The target was a bacterial PilT protein domain-containing protein.

Target sequence: MLVLDTDHLSLLERPESAERRRLVKRLNQAAGETVVTTIVSYEEQSRGWLAYVARARSKTEQIDAYRRLARHLDAYRSLTVLDFDERAFAEYDRLRKSGVRIGTLDLKIAAIVLAQDGKLLSRNLADFGQVAGLMVEDWLT

Starting binder sequence: QAEPSEEASELLDKAEEKFDKLIKDEKDEKAKRDKEEAFYQFLARLYIKFINDGGKSDLAAIEREADDFMEKLL

Structure prediction before any mutation:
Amino acid sequence: MLVLDTDHLSLLERPESAERRRLVKRLNQAAGETVVTTIVSYEEQSRGWLAYVARARSKTEQIDAYRRLARHLDAYRSLTVLDFDERAFAEYDRLRKSGVRIGTLDLKIAAIVLAQDGKLLSRNLADFGQVAGLMVEDWLT
Amino acid sequence: QAEPSEEASELLDKAEEKFDKLIKDEKDEKAKRDKEEAFYQFLARLYIKFINDGGKSDLAAIEREADDFMEKLL
Repeated sequence: MLVLDTDHLSLLERPESAERRRLVKRLNQAAGETVVTTIVSYEEQSRGWLAYVARARSKTEQIDAYRRLARHLDAYRSLTVLDFDERAFAEYDRLRKSGVRIGTLDLKIAAIVLAQDGKLLSRNLADFGQVAGLMVEDWLT
Repeated sequence: QAEPSEEASELLDKAEEKFDKLIKDEKDEKAKRDKEEAFYQFLARLYIKFINDGGKSDLAAIEREADDFMEKLL
């Protein structure tokens, strides 16, 4: 199981680039692995769309803001999204009490991935490398 | 052994080429960026779906899905 952090998922949603080609090449070579994301990535990407909705004033801006929000929902409906469930919370609580000092959303991502025994794909090796037992790799390089 | 996801990558590259040809004449920069954003978000979804299906997906159905999306978008 390969779990995309927000940075890896966002890159797939952009025009062709050297980094995107490397990520696609590595994903192609990982045949038999299921590619998923977490509900925390949904939360992170949603913040931008919800802020856009809140600022929309004109008819055109409001229609556009909700259209983009609907596209965001549609994109996630077709993905496998790992939940922040009781098993993830138990890992999160254990990590928080162990003194790991990374951002709360990143700690929740780590907890979800640990609860599923997955491999996290992220640029943030400095933070996630502090989480004992977490398999994390940067596939953008 | 052929990796099923390589076929999906090639098909998605074809969809990208078609989209680039269709969008090249869009003169409204904001409209162009909005359509590009929507297209690449869709393309990523389609790619991930195909690689997760382990090559069980009908390639012709994937091509139709991409063509249908581009038609609605433009």

All structures and binding changes described here were predicted by computation, and none was observed experimentally.

## Mutant 1: N52Y

On this prediction, N52Y would make binding much weaker than in the starting design, which served as the first template. Binder N52, in helix 2, had rested against target T34 and V35 and hydrogen-bonded to the V35 backbone. Tyrosine kept only the T34 contact, and binder S9 also lost its hydrogen bond to target N28. The ring was probably too long to replace a compact amide so near the target backbone.

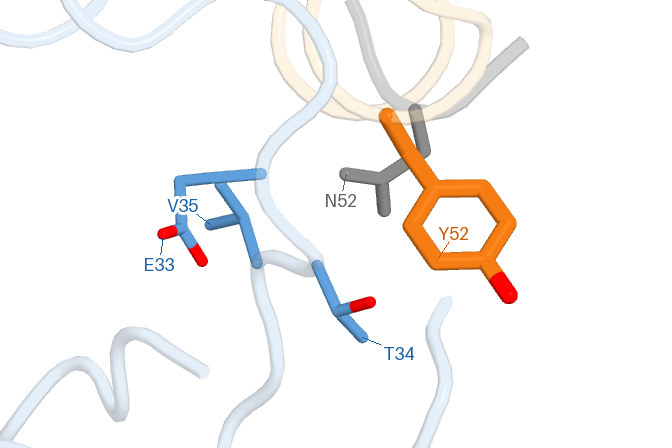
N52Y beside target E33, T34 and V35, with the old side chain gray, the new one orange and target residues blue. Dashes in these pictures mark polar contacts in a single prediction; only those that persist from model to model count as bonds in the text.

## Mutant 2: S9Y

The S9Y variant was predicted to keep roughly the affinity of the template. Binder S9, in helix 1, had hydrogen-bonded to target N28. Tyrosine instead lay against target V24 and hydrogen-bonded to target E16 and R20. These gains may have offset the lost bond and some lost packing nearby. S9 was retained.

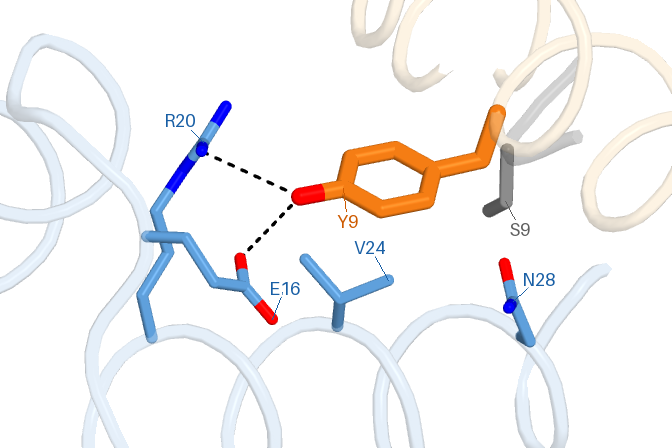
S9Y with target E16, R20, V24 and N28.

## Mutant 3: E37R

The predicted outcome of E37R was no real change in binding. In helix 2, binder E37 had formed a salt bridge with target R68 and leaned on target W49. Arginine preserved the W49 contact but placed a positive charge near R68. Tolerance of this reversal suggested that the bridge contributed little, and the template was unchanged.

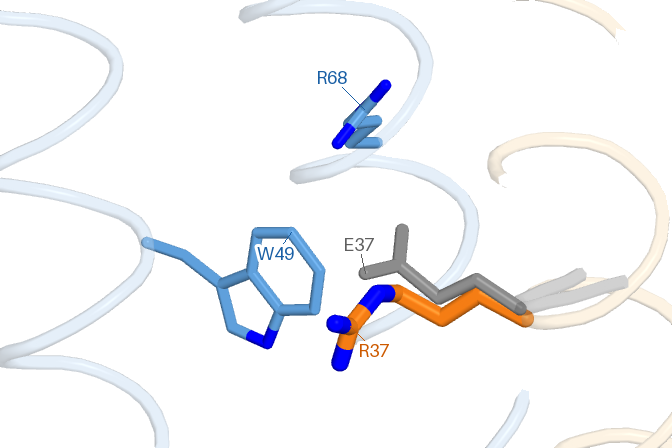
E37R near target W49 and R68.

## Mutant 4: L43V

L43V was predicted to make binding stronger. Both leucine and the smaller valine at this helix 2 position only grazed target R20, so direct contacts did not explain the gain. Binder Q41 picked up a contact with target E13 while binder Y40 lost one, perhaps reflecting a small shift of the helix. This mutant became the template.

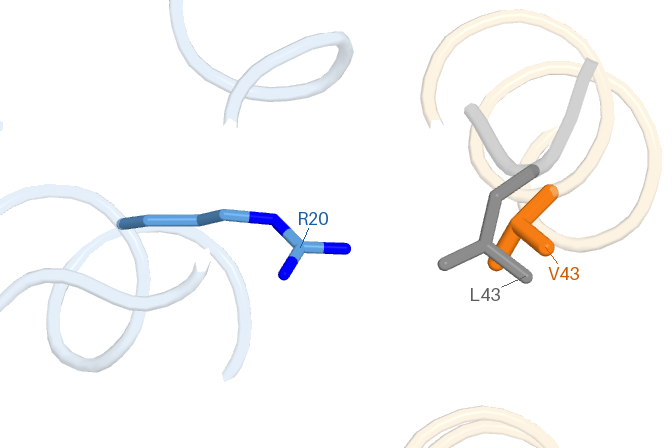
L43V next to target R20.

## Mutant 5: S9A

The S9A variant was expected to lose affinity for the target. Lacking a hydroxyl, alanine could not hydrogen-bond to target N28 and made only glancing contact with it and target V24. Binder S5 also lost a hydrogen bond to N28. Unlike tyrosine, alanine offered nothing in exchange, which may explain the loss. S9 stayed.

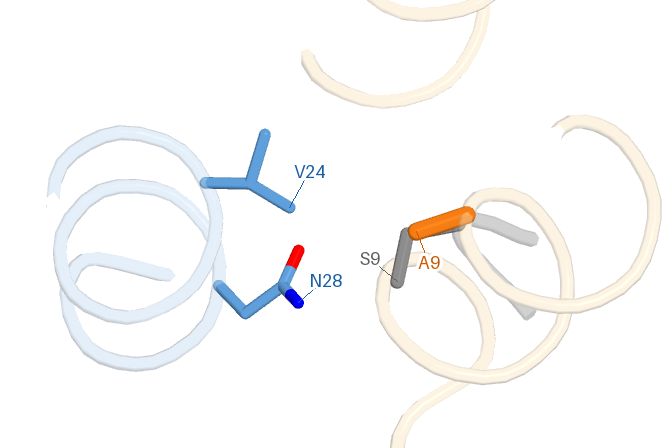
S9A facing target V24 and N28.

## Mutant 6: D13E and I51L

The computed outcome of D13E with I51L was essentially unchanged binding. Binder position 13, in helix 1, remained acidic and close to the like-charged target E16. In helix 2, leucine preserved the contact of I51 with target V35 and also reached target L27. The extra hydrophobic contact brought no net benefit in this pairing, and neither substitution was adopted here.

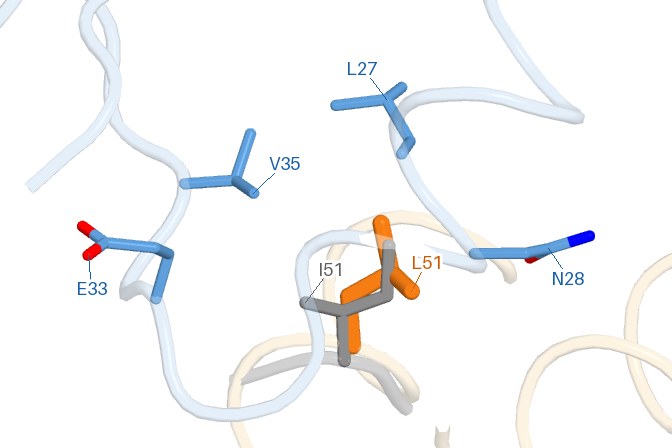
I51L among target L27, N28, E33 and V35.

## Mutant 7: D13E and E16G

On this prediction, D13E with E16G would make binding no different. Binder E13 still lay near the negative charge of target E16. Glycine at binder position 16, in helix 1, abolished a salt bridge to target R20. That bridge appeared dispensable, as surface ion pairs often are when water competes for them. The template was kept.

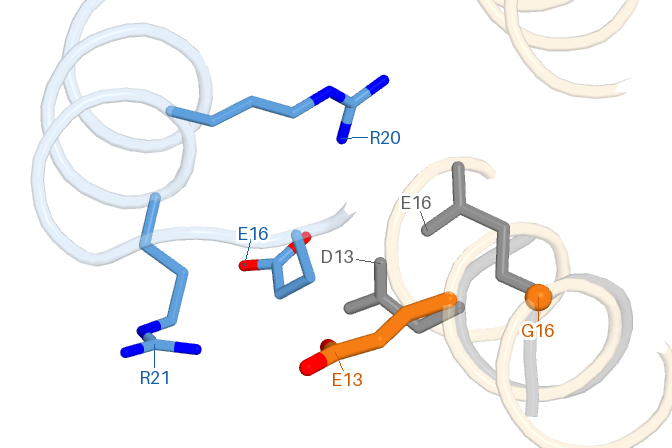
D13E and E16G with target E16, R20 and R21.

## Mutant 8: A38I and R45A

The variant carrying A38I and R45A, both in helix 2, was predicted to lose affinity. Isoleucine added contact with target R68 to the one alanine had made with target R71. In the template, binder R45 formed a salt bridge with target E13, hydrogen-bonded to the target A75 backbone and lay against A75 and L79. Alanine retained only the A75 packing. Removal of the arginine was the likelier cause, although neither substitution was tested alone. Both were discarded.

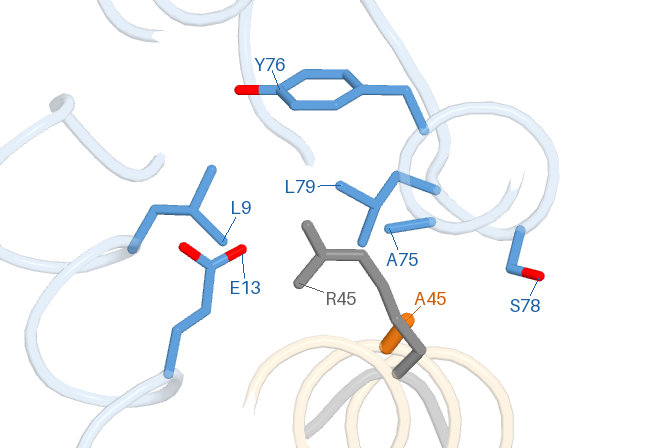
R45A with target L9, E13, A75, Y76, S78 and L79.

## Mutant 9: S5N and I51L

The modelled outcome of S5N with I51L was a gain in binding. In helix 1, asparagine maintained the packing of S5 against target N28 and its hydrogen bond to that residue's backbone, but gave up the bond to its side chain. Binder L51 again spanned target L27 and V35. Because I51L had been neutral alongside D13E, the gain may have required N5, though the contacts did not show why and S5N was not isolated. Both substitutions entered the template.

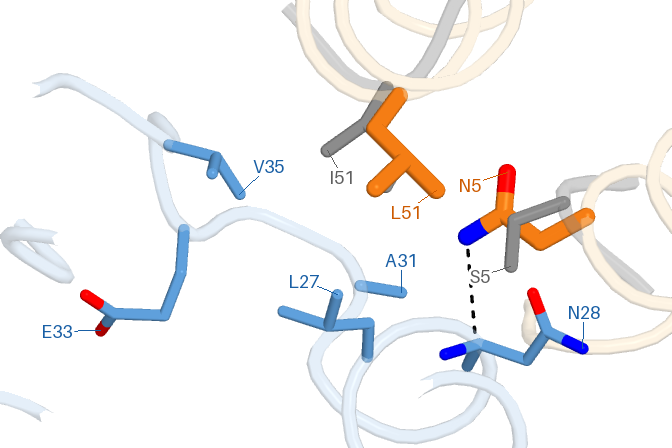
I51L and S5N with target L27, N28, A31, E33 and V35.

## Mutant 10: N5I and K72E

N5I with K72E was predicted to make binding weaker. Isoleucine touched target N28 and A31 but could not reproduce the hydrogen bond to the N28 backbone, and binder L51 lost contact with target V35. Binder position 72, in helix 3, had no lasting target contact with either charge, making N5I the more plausible cause. Neither was kept.

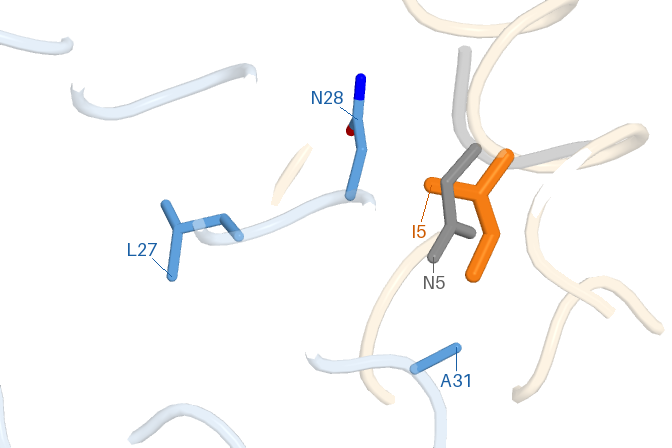
N5I near target L27, N28 and A31.

## Mutant 11: D13E

The D13E variant was expected to match the template's affinity. Binder D13 had been close to target E16, whereas the longer glutamate made no persistent contact. Separating the like charges brought no evident benefit, suggesting that any repulsion had been weak. D13 remained.

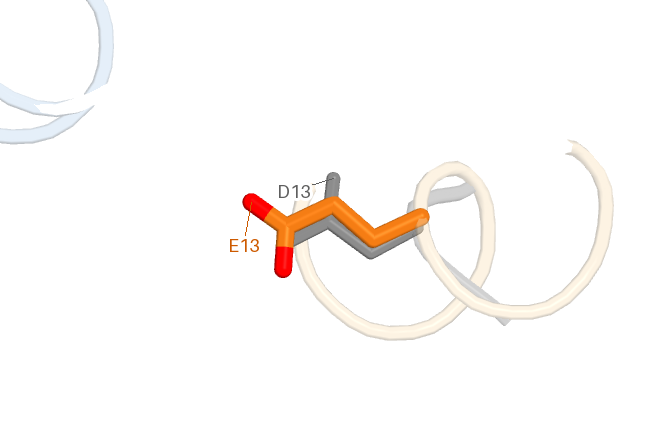
D13E, with no target residue close enough to be drawn.

## Mutant 12: N5I

The predicted outcome of N5I alone was a loss of binding. Isoleucine again traded the hydrogen bond to the target N28 backbone for contact with target A31. Binder E6 also disengaged from N28, and binder N52 from target T34. This isolated the effect of position 5 and suggested that added nonpolar contact could not replace a polar group there. N5 was retained.

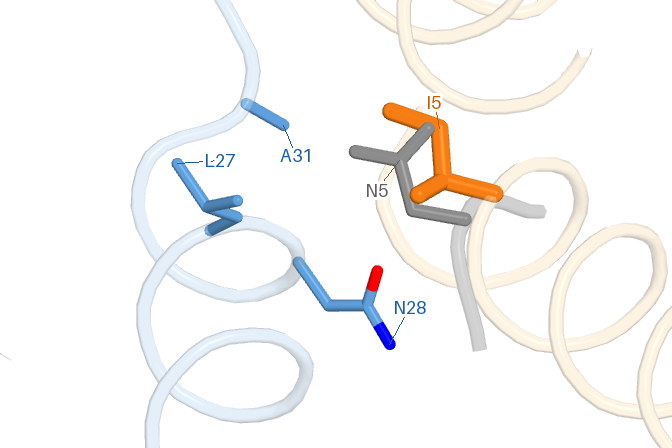
N5I beside target L27, N28 and A31.

## Mutant 13: S9A

On this prediction, S9A would leave binding of the current template about the same. Alanine again gave up the hydrogen bond to target N28 and only brushed it and target V24. In mutant 5, however, binder S5 had lost a bond to N28 as well, whereas here N5 held its own. The value of the S9 hydroxyl therefore seemed to depend on its surroundings. The template was unchanged.

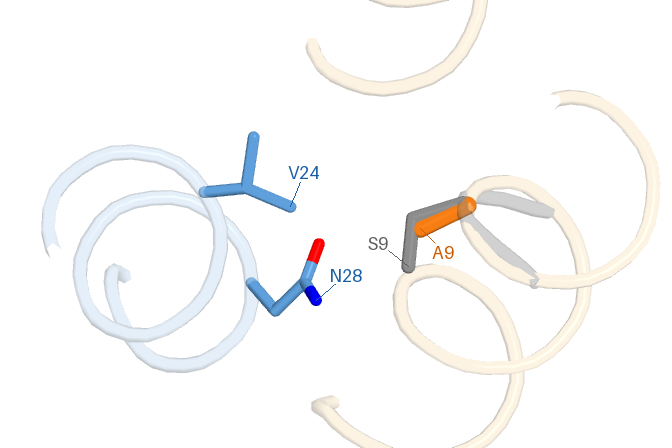
S9A with target V24 and N28.

## Mutant 14: D13E and Q41G

The variant with D13E and Q41G was predicted to keep the template's affinity. Binder E13 had no stable partner on the target. In helix 2, binder Q41 had rested on target A75, while glycine merely skimmed target E13. The glutamine's packing seemed to matter little, and the pair was not adopted.

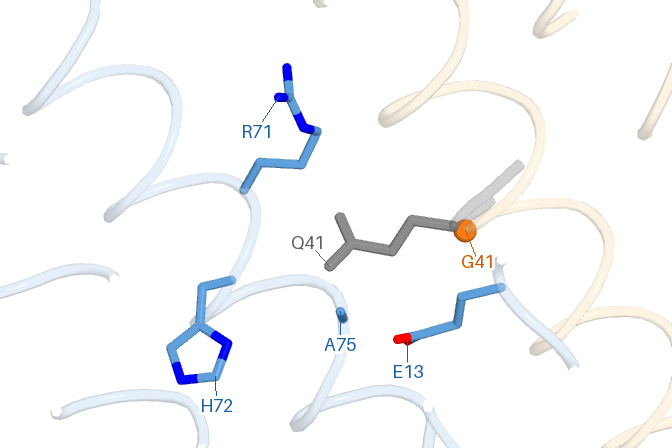
Q41G with target E13, R71, H72 and A75.

## Mutant 15: N5I and E65K

The computed outcome of N5I with E65K was a loss of binding. Binder I5 once more contacted target N28 and A31 without the backbone hydrogen bond. Binder position 65, in helix 3, did not engage the target before or after the charge reversal. N5I alone could account for the result, and both substitutions were dropped.

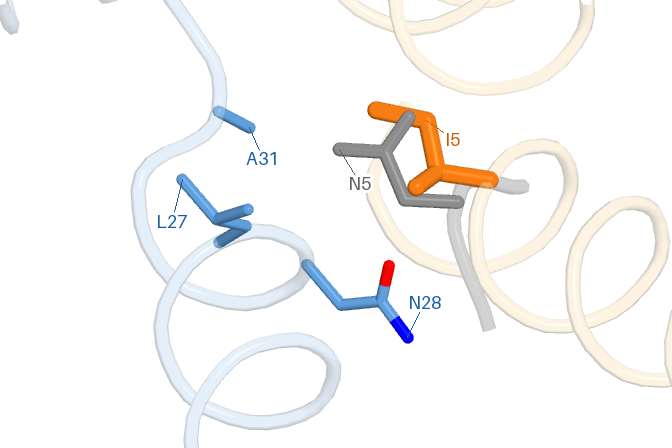
N5I against target L27, N28 and A31.

## Mutant 16: Q41G

Q41G alone was predicted to make binding no different. Position 41 lost its packing on target A75, and binder R45 lost its hydrogen bond to the A75 backbone. If R45 mattered in mutant 8, it probably did so through its salt bridge to target E13 or its packing on target L79. Q41 stayed.

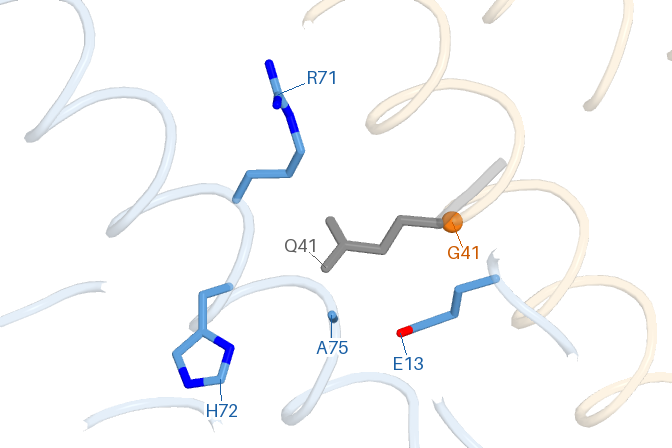
Q41G near target E13, R71, H72 and A75.

## Mutant 17: D13E and E17K

The variant combining D13E and E17K was expected to retain the template's affinity. Binder E13 sat near the like-charged target E16, as aspartate had. Neither glutamate nor lysine at binder position 17, in helix 1, made sustained contact, so the new positive charge apparently found no partner. Neither substitution was carried forward.

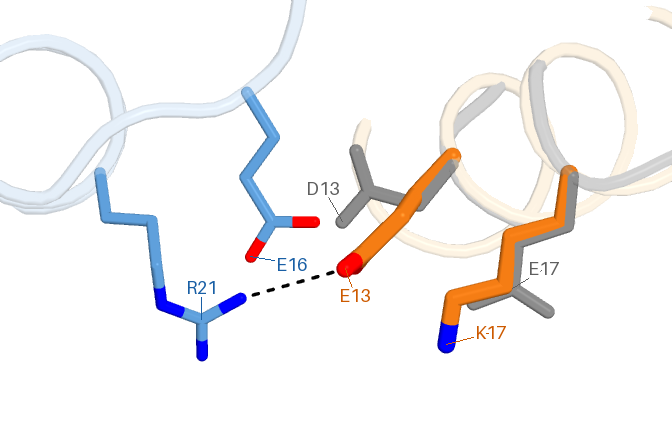
D13E and E17K with target E16 and R21.

## Mutant 18: S57T

The modelled outcome of S57T was no appreciable change in binding. This binder loop position lay outside the interface with either residue, leaving the added methyl group nothing on the target to engage. The template was kept.

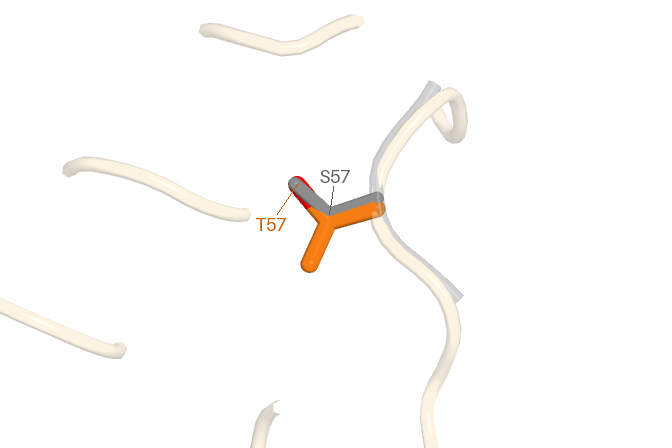
S57T, with no target residue near enough to be shown.

## Mutant 19: E37I

On this prediction, E37I would leave binding much as it was. Isoleucine exchanged the salt bridge to target R68 for nonpolar contact with target W49. As with E37R, the bridge seemed expendable, since acidic, basic and hydrophobic residues had all been accommodated here. E37 was retained.

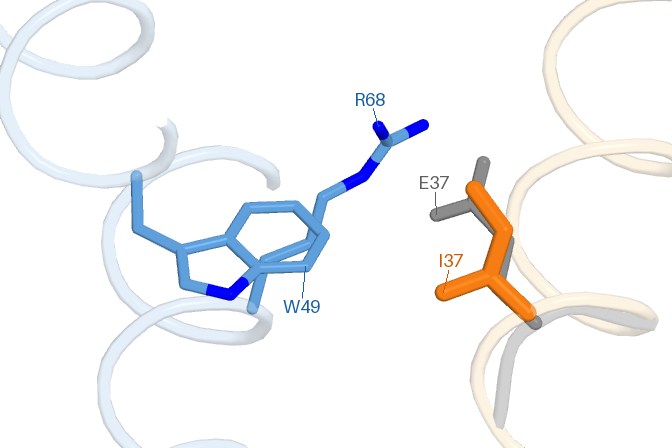
E37I with target W49 and R68.

## Final design and target preferences

The best design was mutant 9, which carried S5N, L43V and I51L and was predicted to bind far more strongly than the starting design.

Final binder sequence: QAEPNEEASELLDKAEEKFDKLIKDEKDEKAKRDKEEAFYQFVARLYIKFLNDGGKSDLAAIEREADDFMEKLL

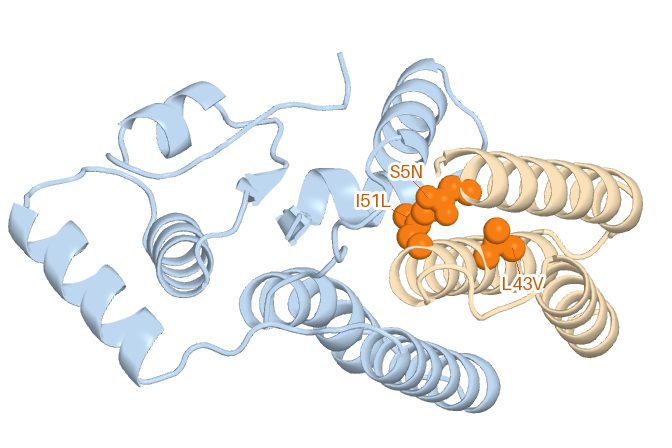
The final complex, with the target pale blue, the binder pale orange and side chains that differ from the start shown as orange spheres.

The predictions favored compact polar side chains where the binder met exposed target backbone: asparagine at position 5 for target N28, and at position 52 for target V35. Serine at position 9 supported the N28 site, although its importance varied with the template. On helix 2, valine was preferred to leucine at position 43, and arginine was probably valuable at position 45, beside target E13 and L79.

Between these sites, binder A44, Y47, I48 and L51 covered a largely hydrophobic surface formed by target L12, V24, L27, V35 and L79, with Y47 also hydrogen-bonding to target V24 and N28. Binder Y40 lay against target R14 and P15, and binder D34 paired with target R67, R68 and R71. Of these binder positions only 51 was varied, so their roles were inferred mainly from the modelled structure.

The predictions disfavored tyrosine at position 52, isoleucine at position 5 and the combination of A38I with R45A. The substitutions tried at binder positions 13, 16, 17, 37, 41 and 57 made little difference, suggesting that preserving the backbone hydrogen bonds to target N28 and V35 mattered more than adjusting peripheral charges.